# Fitting a Two-Helix Minibinder to the Helical Face of Nocardia EspC

Target, EspC from Nocardia, a protein linked to type VII (ESX) secretion: MADQDFHVVPEALKLEAEEIRQTSGHWDAAKDKIQGTPMDLNALGSFGKDNAAKFNLATARLATKLREGSASIQSAADGLKTCANHFEGLDADYYRKFGYIDAQLGY

Starting binder, a 90-residue minibinder: EEEEEAEEAEEEVVELLEAVGDVDEEIVDEIRSETNDVVVAVASGASPSELRRARRRLISALRRSLSLDEIVVLFFLARLSFLLSFLSSS

The predicted pose of the binder on its target:
């Protein structure tokens, strides 16, 4: 029963996977904005160099979480695309067995 | 004293950055979960209406990416707070 409702799903799933993958770009952009503005080690004076360095380390850890978030979302998108490709193959087998190939023979 | 007060302010800023990271992880986890729910629905042969519901939840989760601008704002507010905390202790 459920296999007969796959006729629209693979193309829609591929579009959704692409939207998910494009959404990961927001994470990359956030990471770039945060990493692109490191605190100058002299911003707090010569006595504040260690403090500025500690802030920059915390900044780097947040940027790493954003990068890992982007990678995780891209992996989910890839998984959905793989799912779509798998069920696209099943649809092709279904149509071969049940007559769409006969239609292409020119009836 | 002054050194201890600066260290406490520094730790508060680091804790704020970690909280921002936790919000990020929440949004990522929601998107992953809703994406997986669509995969499961397809694999289990869900009805068209069930699939449409799963896809709608995924779209709603993707809209949470709009809060990433807030994360960037919170980061720069934390940076400013860190600077002011150090300057006020001098």
């Amino acid at each position: 029963m459920a296999d007969q409702d796959f006729h629209v799903v693979p193309e829609a799933l591929k579009l959704e996977a692409e939207e998910i993958r494009q959404t990961s770009g927001h994470w990359d952009a956030a990471k770039d904005k945060i990493q692109g503005t490191p605190m100058d080690l002299n911003a707090l004076g010569s006595f504040g160099k260690d403090n500025a360095a500690k802030f920059n380390l915390a900044t780097a850890r947040l940027a790493t979480k954003l990068r890992e978030g982007s990678a995780s979302i891209q992996s989910a998108a890839d998984g959905l695309k793989t799912c779509a490709n798998h069920f696209e193959g099943l649809d092709a087998d279904y149509y071969r067995k049940f007559g769409y190939i006969d239609a292409q023979l020119g009836y | 004293e002054e050194e201890e007060e600066a260290e406490e302010a520094e730790e508060e800023v680091v804790e704020l950055l970690e909280a921002v990271g936790d919000v990020d992880e929440e949004i990522v986890d929601e998107i992953r979960s809703e994406t997986n729910d669509v995969v499961v629905a397809v694999a289990s042969g869900a009805s068209p209406s069930e699939l449409r519901r799963a896809r709608r939840r995924l779209i709603s989760a993707l809209r949470r990416s709009l809060s990433l601008d807030e994360i960037v704002v919170l980061f720069f507010l934390a940076r400013l707070s860190f600077l002011l905390s150090f300057l006020s202790s001098s």

## The site and the starting interface

Every structure and binding effect described here is a computational inference, not an experimental observation. Each mutant is compared with the parent sequence, meaning the best design so far.

The site is mostly helical. Its greasy center includes the target's I20, W27, F55, L62, I73, L80 and C83, and charged residues such as E16, E19, K54 and K65 lie among and around them. Two binder helices cover this surface. Helix 1 runs from E10, near the target's K54, past W27 to V42, near the target's L13, C83 and F87. Helix 2 runs back from R55, which pairs with the target's E16, to F86, beside the target's L44, G48 and N51.

## From the L44 corner to W27

The first mutant carries F86I, near the end of binder helix 2, and is predicted to bind worse than the parent sequence. F86 lies against the target's L44, G48 and N51, while I86 keeps only L44. The likely reason is that isoleucine lacks the broad aromatic ring that spans all three. The parent sequence stays as it is.

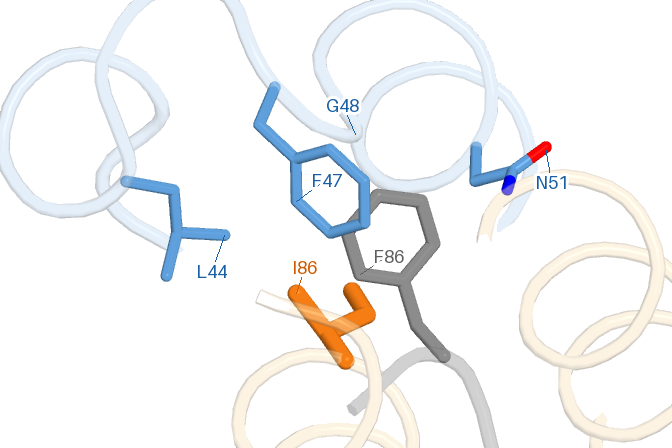
Close-up of F86I, with the old side chain in gray, the new one in orange and the target's L44, F47, G48 and N51 in blue. Dashes in these pictures mark polar contacts in a single prediction; only those that persist from model to model count as bonds in the text.

The next mutant combines E25R, I31F and A43S, all in binder helix 1, and is predicted to bind far more weakly. In the parent sequence, E25 forms a salt bridge with the target's K65, I31 rests against W27 and I73, and A43 only grazes F87. The model no longer settles on a reliable placement for the mutant. Arginine would bring a positive charge toward the positive K65, which may contribute, but the three effects cannot be separated. None is kept.

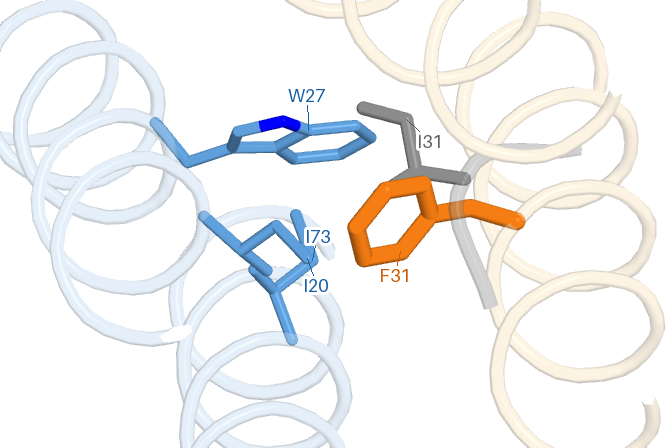
Close-up of I31F beside the target's I20, W27 and I73.

The V38F mutant is strongly disfavored by the calculation. V38, in helix 1, has only light contact with the target's L13 and L80, and with phenylalanine there the complex is no longer modelled with confidence. Phenylalanine is much larger than valine, so crowding is a plausible cause. V38 remains.

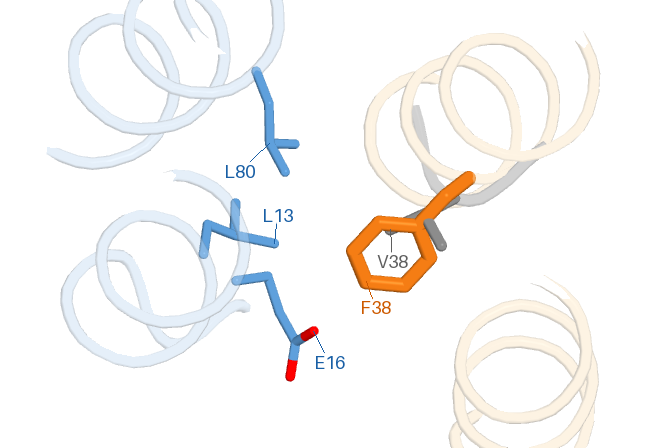
Close-up of V38F beside the target's L13, E16 and L80.

The S65M mutant is predicted to destabilize the complex severely. S65, midway along helix 2, sits against the target's W27. With methionine, the predicted pose becomes unreliable, perhaps because the longer side chain has too little room. S65 is retained.

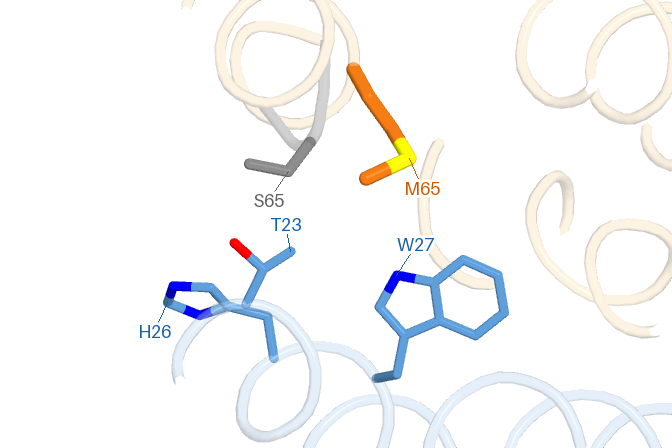
Close-up of S65M beside the target's T23, H26 and W27.

## Around G69, F55 and K33

The V28S mutant, changed in helix 1, is predicted to bind better, and it becomes the new parent sequence. S28 keeps all of V28's neighbors on the target: W27, G69 and I73. Elsewhere, binder R32 gains contact with A76 and V42 with V8, while D24 loses its hydrogen bond to W27 and R79 its contact with T37. Serine's smaller side chain may suit this spot, though the mixed contacts do not prove it.

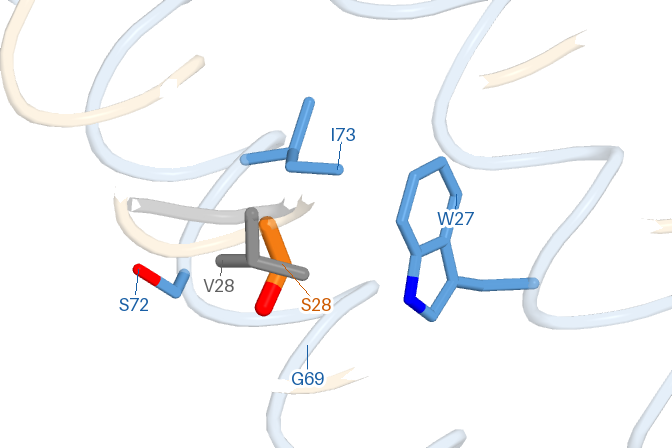
Close-up of V28S beside the target's W27, G69, S72 and I73.

The mutant with L17V and F82I, one substitution in each helix, is predicted to bind far more weakly. L17 rests on the target's F55 and A58, whereas V17 moves to R61 and L62. F82 covers M39, L44, N51 and F55, whereas I82 keeps only L44 and F55. The salt bridge between binder E10 and the target's K54 also disappears. Both replacements are smaller, so lost hydrophobic coverage is a reasonable inference, but the pair cannot be split. Neither is adopted.

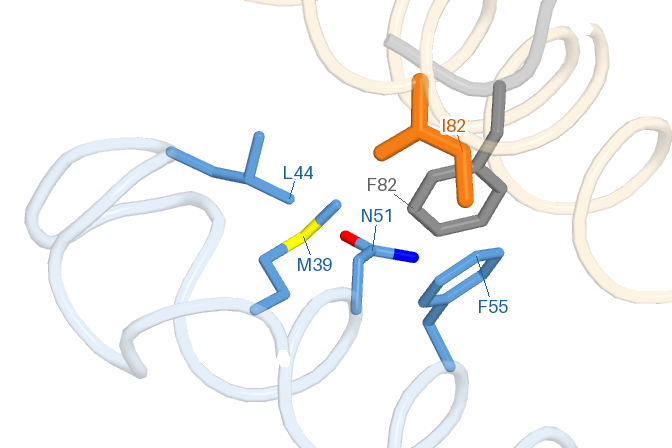
Close-up of F82I beside the target's M39, L44, N51 and F55.

The F76H mutant is heavily disfavored by the calculation. F76, in helix 2, makes only slight contact with the target's K33 and T37, yet with histidine the model has no dependable pose. So large a drop is not explained by so small a contact. F76 stays.

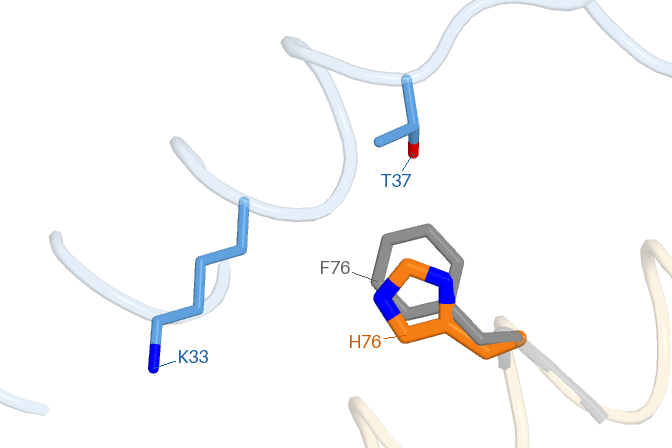
Close-up of F76H beside the target's K33 and T37.

The A41P mutant is also predicted to destabilize the complex greatly. A41 lies in helix 1 and has no lasting contact with the target, so no lost contact accounts for the result. Proline tends to disrupt helices, and the damage may therefore be to the binder's own fold. The parent sequence is unchanged.

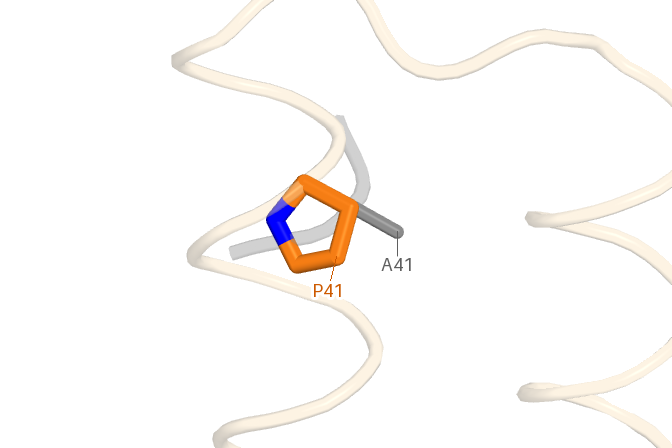
Close-up of A41P, with the variant laid onto the earlier design's pose and no target residue near enough to be drawn.

## The I20, A76 and L80 patch and its neighbors

The next mutant joins L17F and T35K in helix 1 with A46F in the loop between the helices, and it is predicted to bind far worse. L17 touches the target's F55 and A58, T35 fits against I20, A76 and L80, and A46 has no steady target contact. No confident placement survives. A charged lysine among the mostly nonpolar neighbors of T35 is one plausible cause, but this mutant cannot isolate it. All three substitutions are dropped.

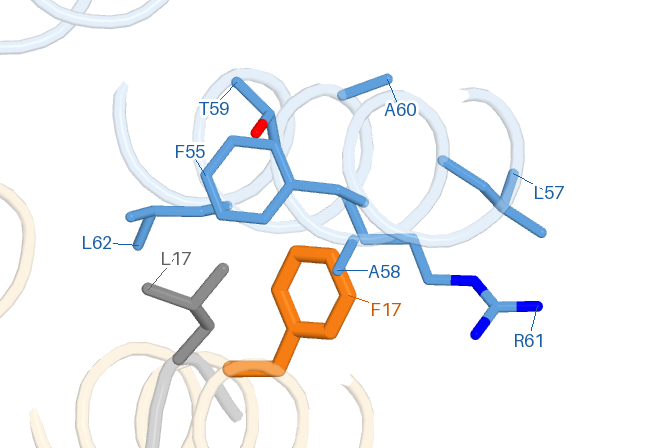
Close-up of L17F, laid onto the earlier design's pose, beside the target's F55, L57, A58, T59, A60, R61 and L62.

The T35Q mutant tests that position alone, and it too is predicted to bind far more weakly. The predicted complex again loses its reliable pose. Glutamine is uncharged, so charge cannot be the whole story. It is longer and more polar than threonine, which probably suits the patch formed by the target's I20, A76 and L80 poorly. T35 stays.

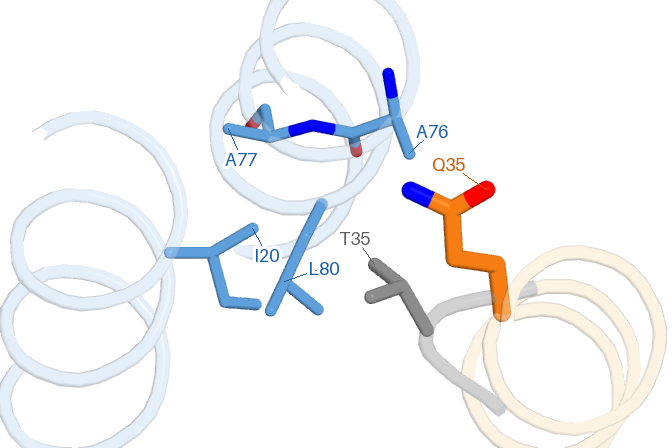
Close-up of T35Q, laid onto the earlier design's pose, beside the target's I20, A76, A77 and L80.

The mutant with V39I in helix 1 and F75Y in helix 2 is disfavored by the calculation. I39 keeps the target's L80 and C83 and adds G79. Y75 keeps I34, F55 and T59 and adds a hydrogen bond to T59. Binder V20 loses L62, but the contacts as a whole do not explain the decline. Neither substitution is carried forward.

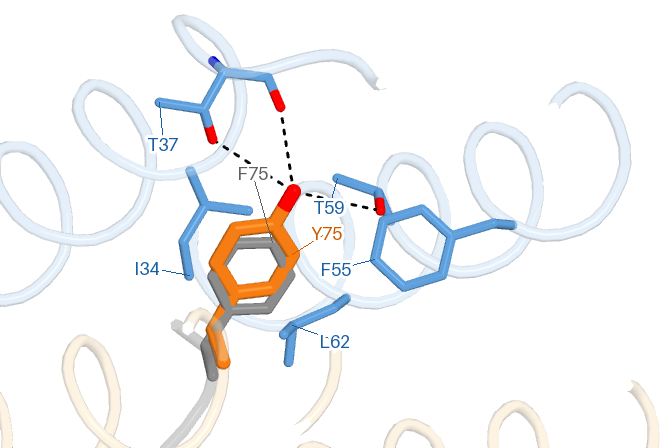
Close-up of F75Y beside the target's I34, T37, F55, T59 and L62.

The R32Q mutant, changed in helix 1, is predicted to bind worse. Q32 keeps both the hydrogen bond to the target's S72 and the contact with A76, and binder R79 even regains T37. Nothing in these contacts accounts for the loss. R32 remains for now.

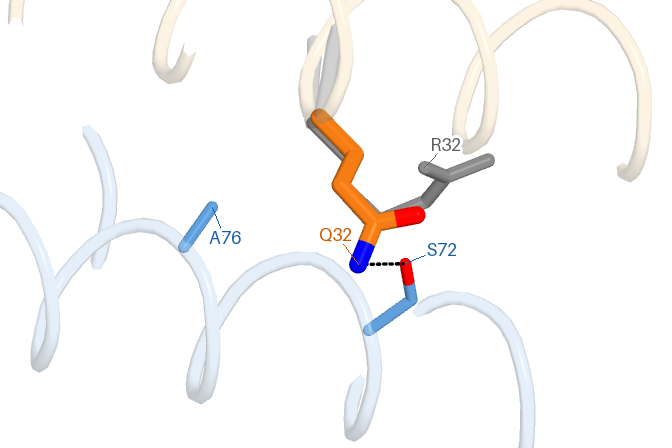
Close-up of R32Q beside the target's S72 and A76.

## The charged edges and the S72 ridge

The mutant with P48S, early in helix 2, and S89L, near its end, is predicted to bind better and becomes the parent sequence. Neither position has a steady target contact before or after. The only recorded gain is binder R79 against the target's T37, so any benefit is probably indirect, and its source is unclear.

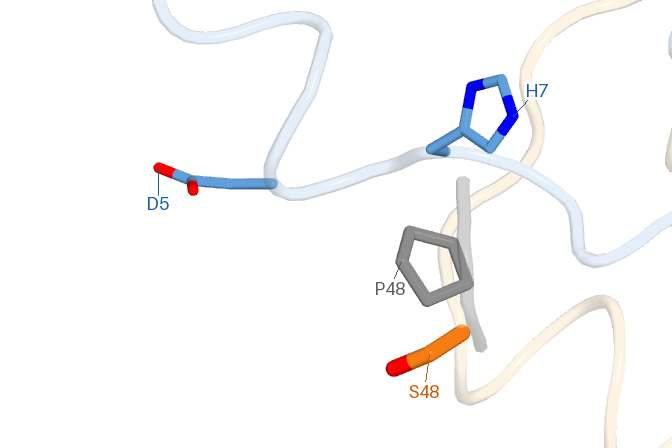
Close-up of P48S beside the target's D5 and H7.

The E10D mutant is predicted to bind worse. E10, in helix 1, makes a hydrogen bond to the target's N51 and a salt bridge with K54. D10 keeps the first and loses the second. Aspartate has the same charge but a shorter side chain, which likely leaves it short of K54. E10 is kept.

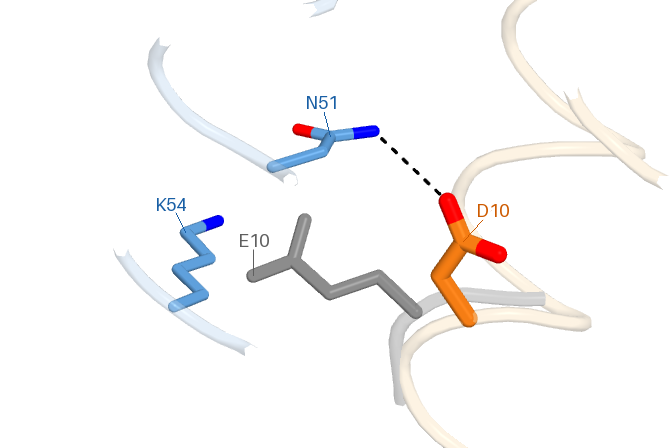
Close-up of E10D beside the target's N51 and K54.

The I59R mutant, changed in helix 2, is favored by the calculation and becomes the parent sequence. I59 has no steady target contact, while R59 forms a salt bridge with the target's E19. The opposite charges offer a simple likely reason, even though binder E25 loses its salt bridge with K65.

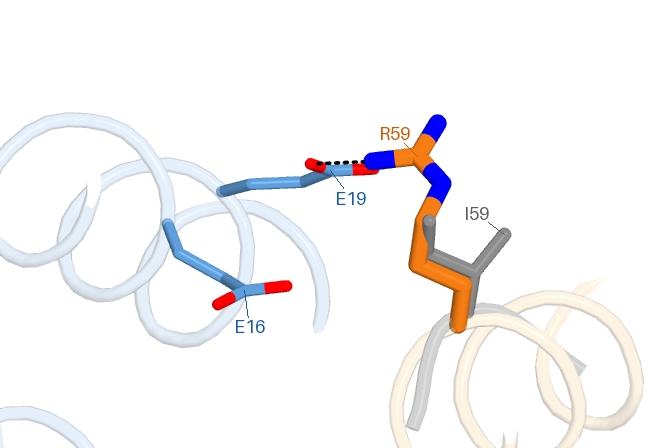
Close-up of I59R beside the target's E16 and E19.

The mutant with R32V in helix 1 and L66D and L80Y in helix 2 is predicted to bind more tightly, and it becomes the parent sequence. V32 gives up the hydrogen bond to the target's S72 but lies against S72, I73 and A76. D66 merely grazes H26, as L66 does, and residue 80 has no steady target contact either way. The salt bridge from binder R59 to E19 is lost. Valine's nonpolar side chain may suit I73 and A76, but the gain belongs to the trio.

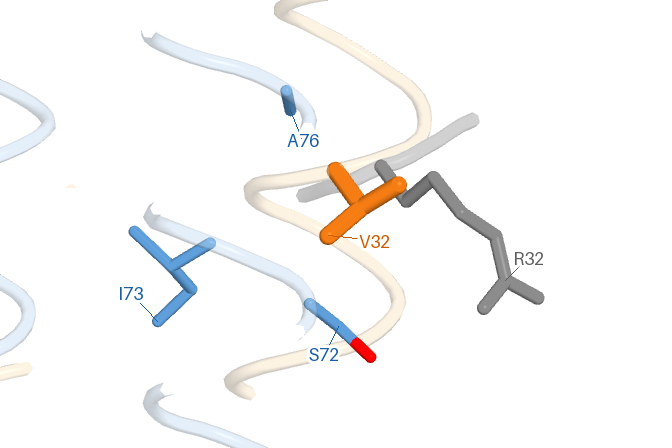
Close-up of R32V beside the target's S72, I73 and A76.

The mutant with V39I and F76H is predicted to bind about as well as the parent sequence. I39 again adds the target's G79 to L80 and C83, and H76 stays in light contact with K33 and T37. The extra contact brings no visible benefit, and histidine shows no clear cost in this setting. The parent sequence is kept.

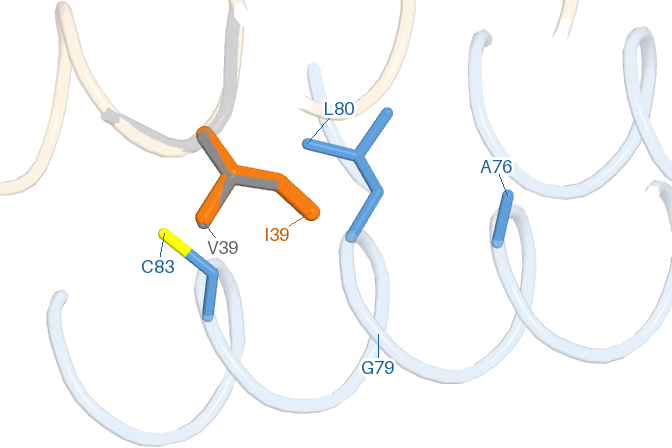
Close-up of V39I beside the target's A76, G79, L80 and C83.

The mutant with E7K, V20I and V39E, all in helix 1, is also rated level with its parent sequence. K7 places a positive charge near the target's positive K54, and I20 still rests on L62. E39 loses C83 but touches G79 and L80 and makes a hydrogen bond to the backbone of L80. Gains and losses may offset one another, though the combination cannot show how. No substitution is taken up.

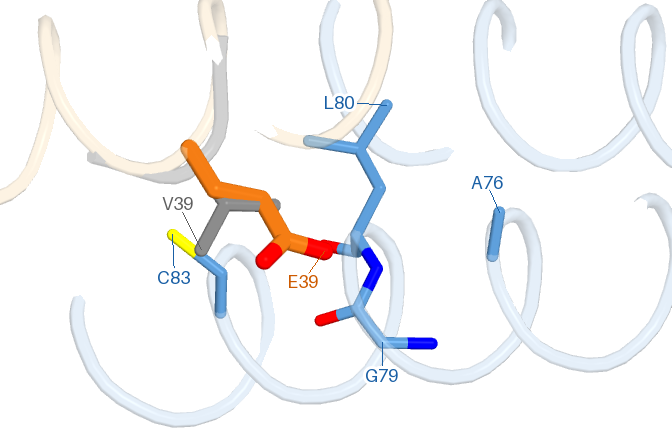
Close-up of V39E beside the target's A76, G79, L80 and C83.

## The finished sequence

The best design is the parent sequence that carries V28S, R32V, P48S, I59R, L66D, L80Y and S89L. It is predicted to bind far better than the starting binder, with a confidently modelled interface.

Final binder: EEEEEAEEAEEEVVELLEAVGDVDEEISDEIVSETNDVVVAVASGASSSELRRARRRLRSALRRSDSLDEIVVLFFLARYSFLLSFLSLS

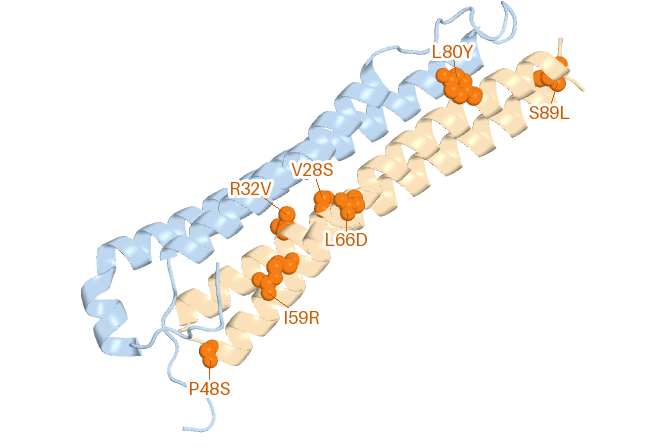
The whole final complex, with the target in pale blue, the binder in pale orange and the side chains that differ from the start as orange spheres.

## What this target wants from a binder

The predictions favor a nonpolar core that follows the target's own. In helix 1, V13, L17 and V20 cover the target's F55, A58 and L62, and I27 and I31 meet W27. In helix 2, F75, F82 and F86 serve F55 and the L44 corner. An aromatic side chain is the better-supported choice at 86. The case at 82 is weaker, because F82I was tried only alongside L17V.

Small side chains are favored where space seems limited: serine at 28 and 65, and threonine at 35, where glutamine alone is strongly disfavored. Valine at 32 is promising but comes from a combined mutant. Position 39 looks more tolerant, since isoleucine and glutamate each appear in mutants rated level with their parent, although isoleucine together with F75Y is disfavored.

At the charged edges, the predictions favor glutamate at 10 for K54, and arginines at 55 and 59 near E16 and E19. The partner of R59 shifts between models, so that salt bridge is less certain.

What to avoid, on these predictions, is a bulkier side chain at 38 or 65, a proline at 41, and a shortened acid at 10. Position 76 remains unsettled: histidine is strongly disfavored alone in one parent sequence, yet neutral beside V39I in a later one. Extra contacts alone are also a poor guide, since some mutants gain them without any predicted improvement.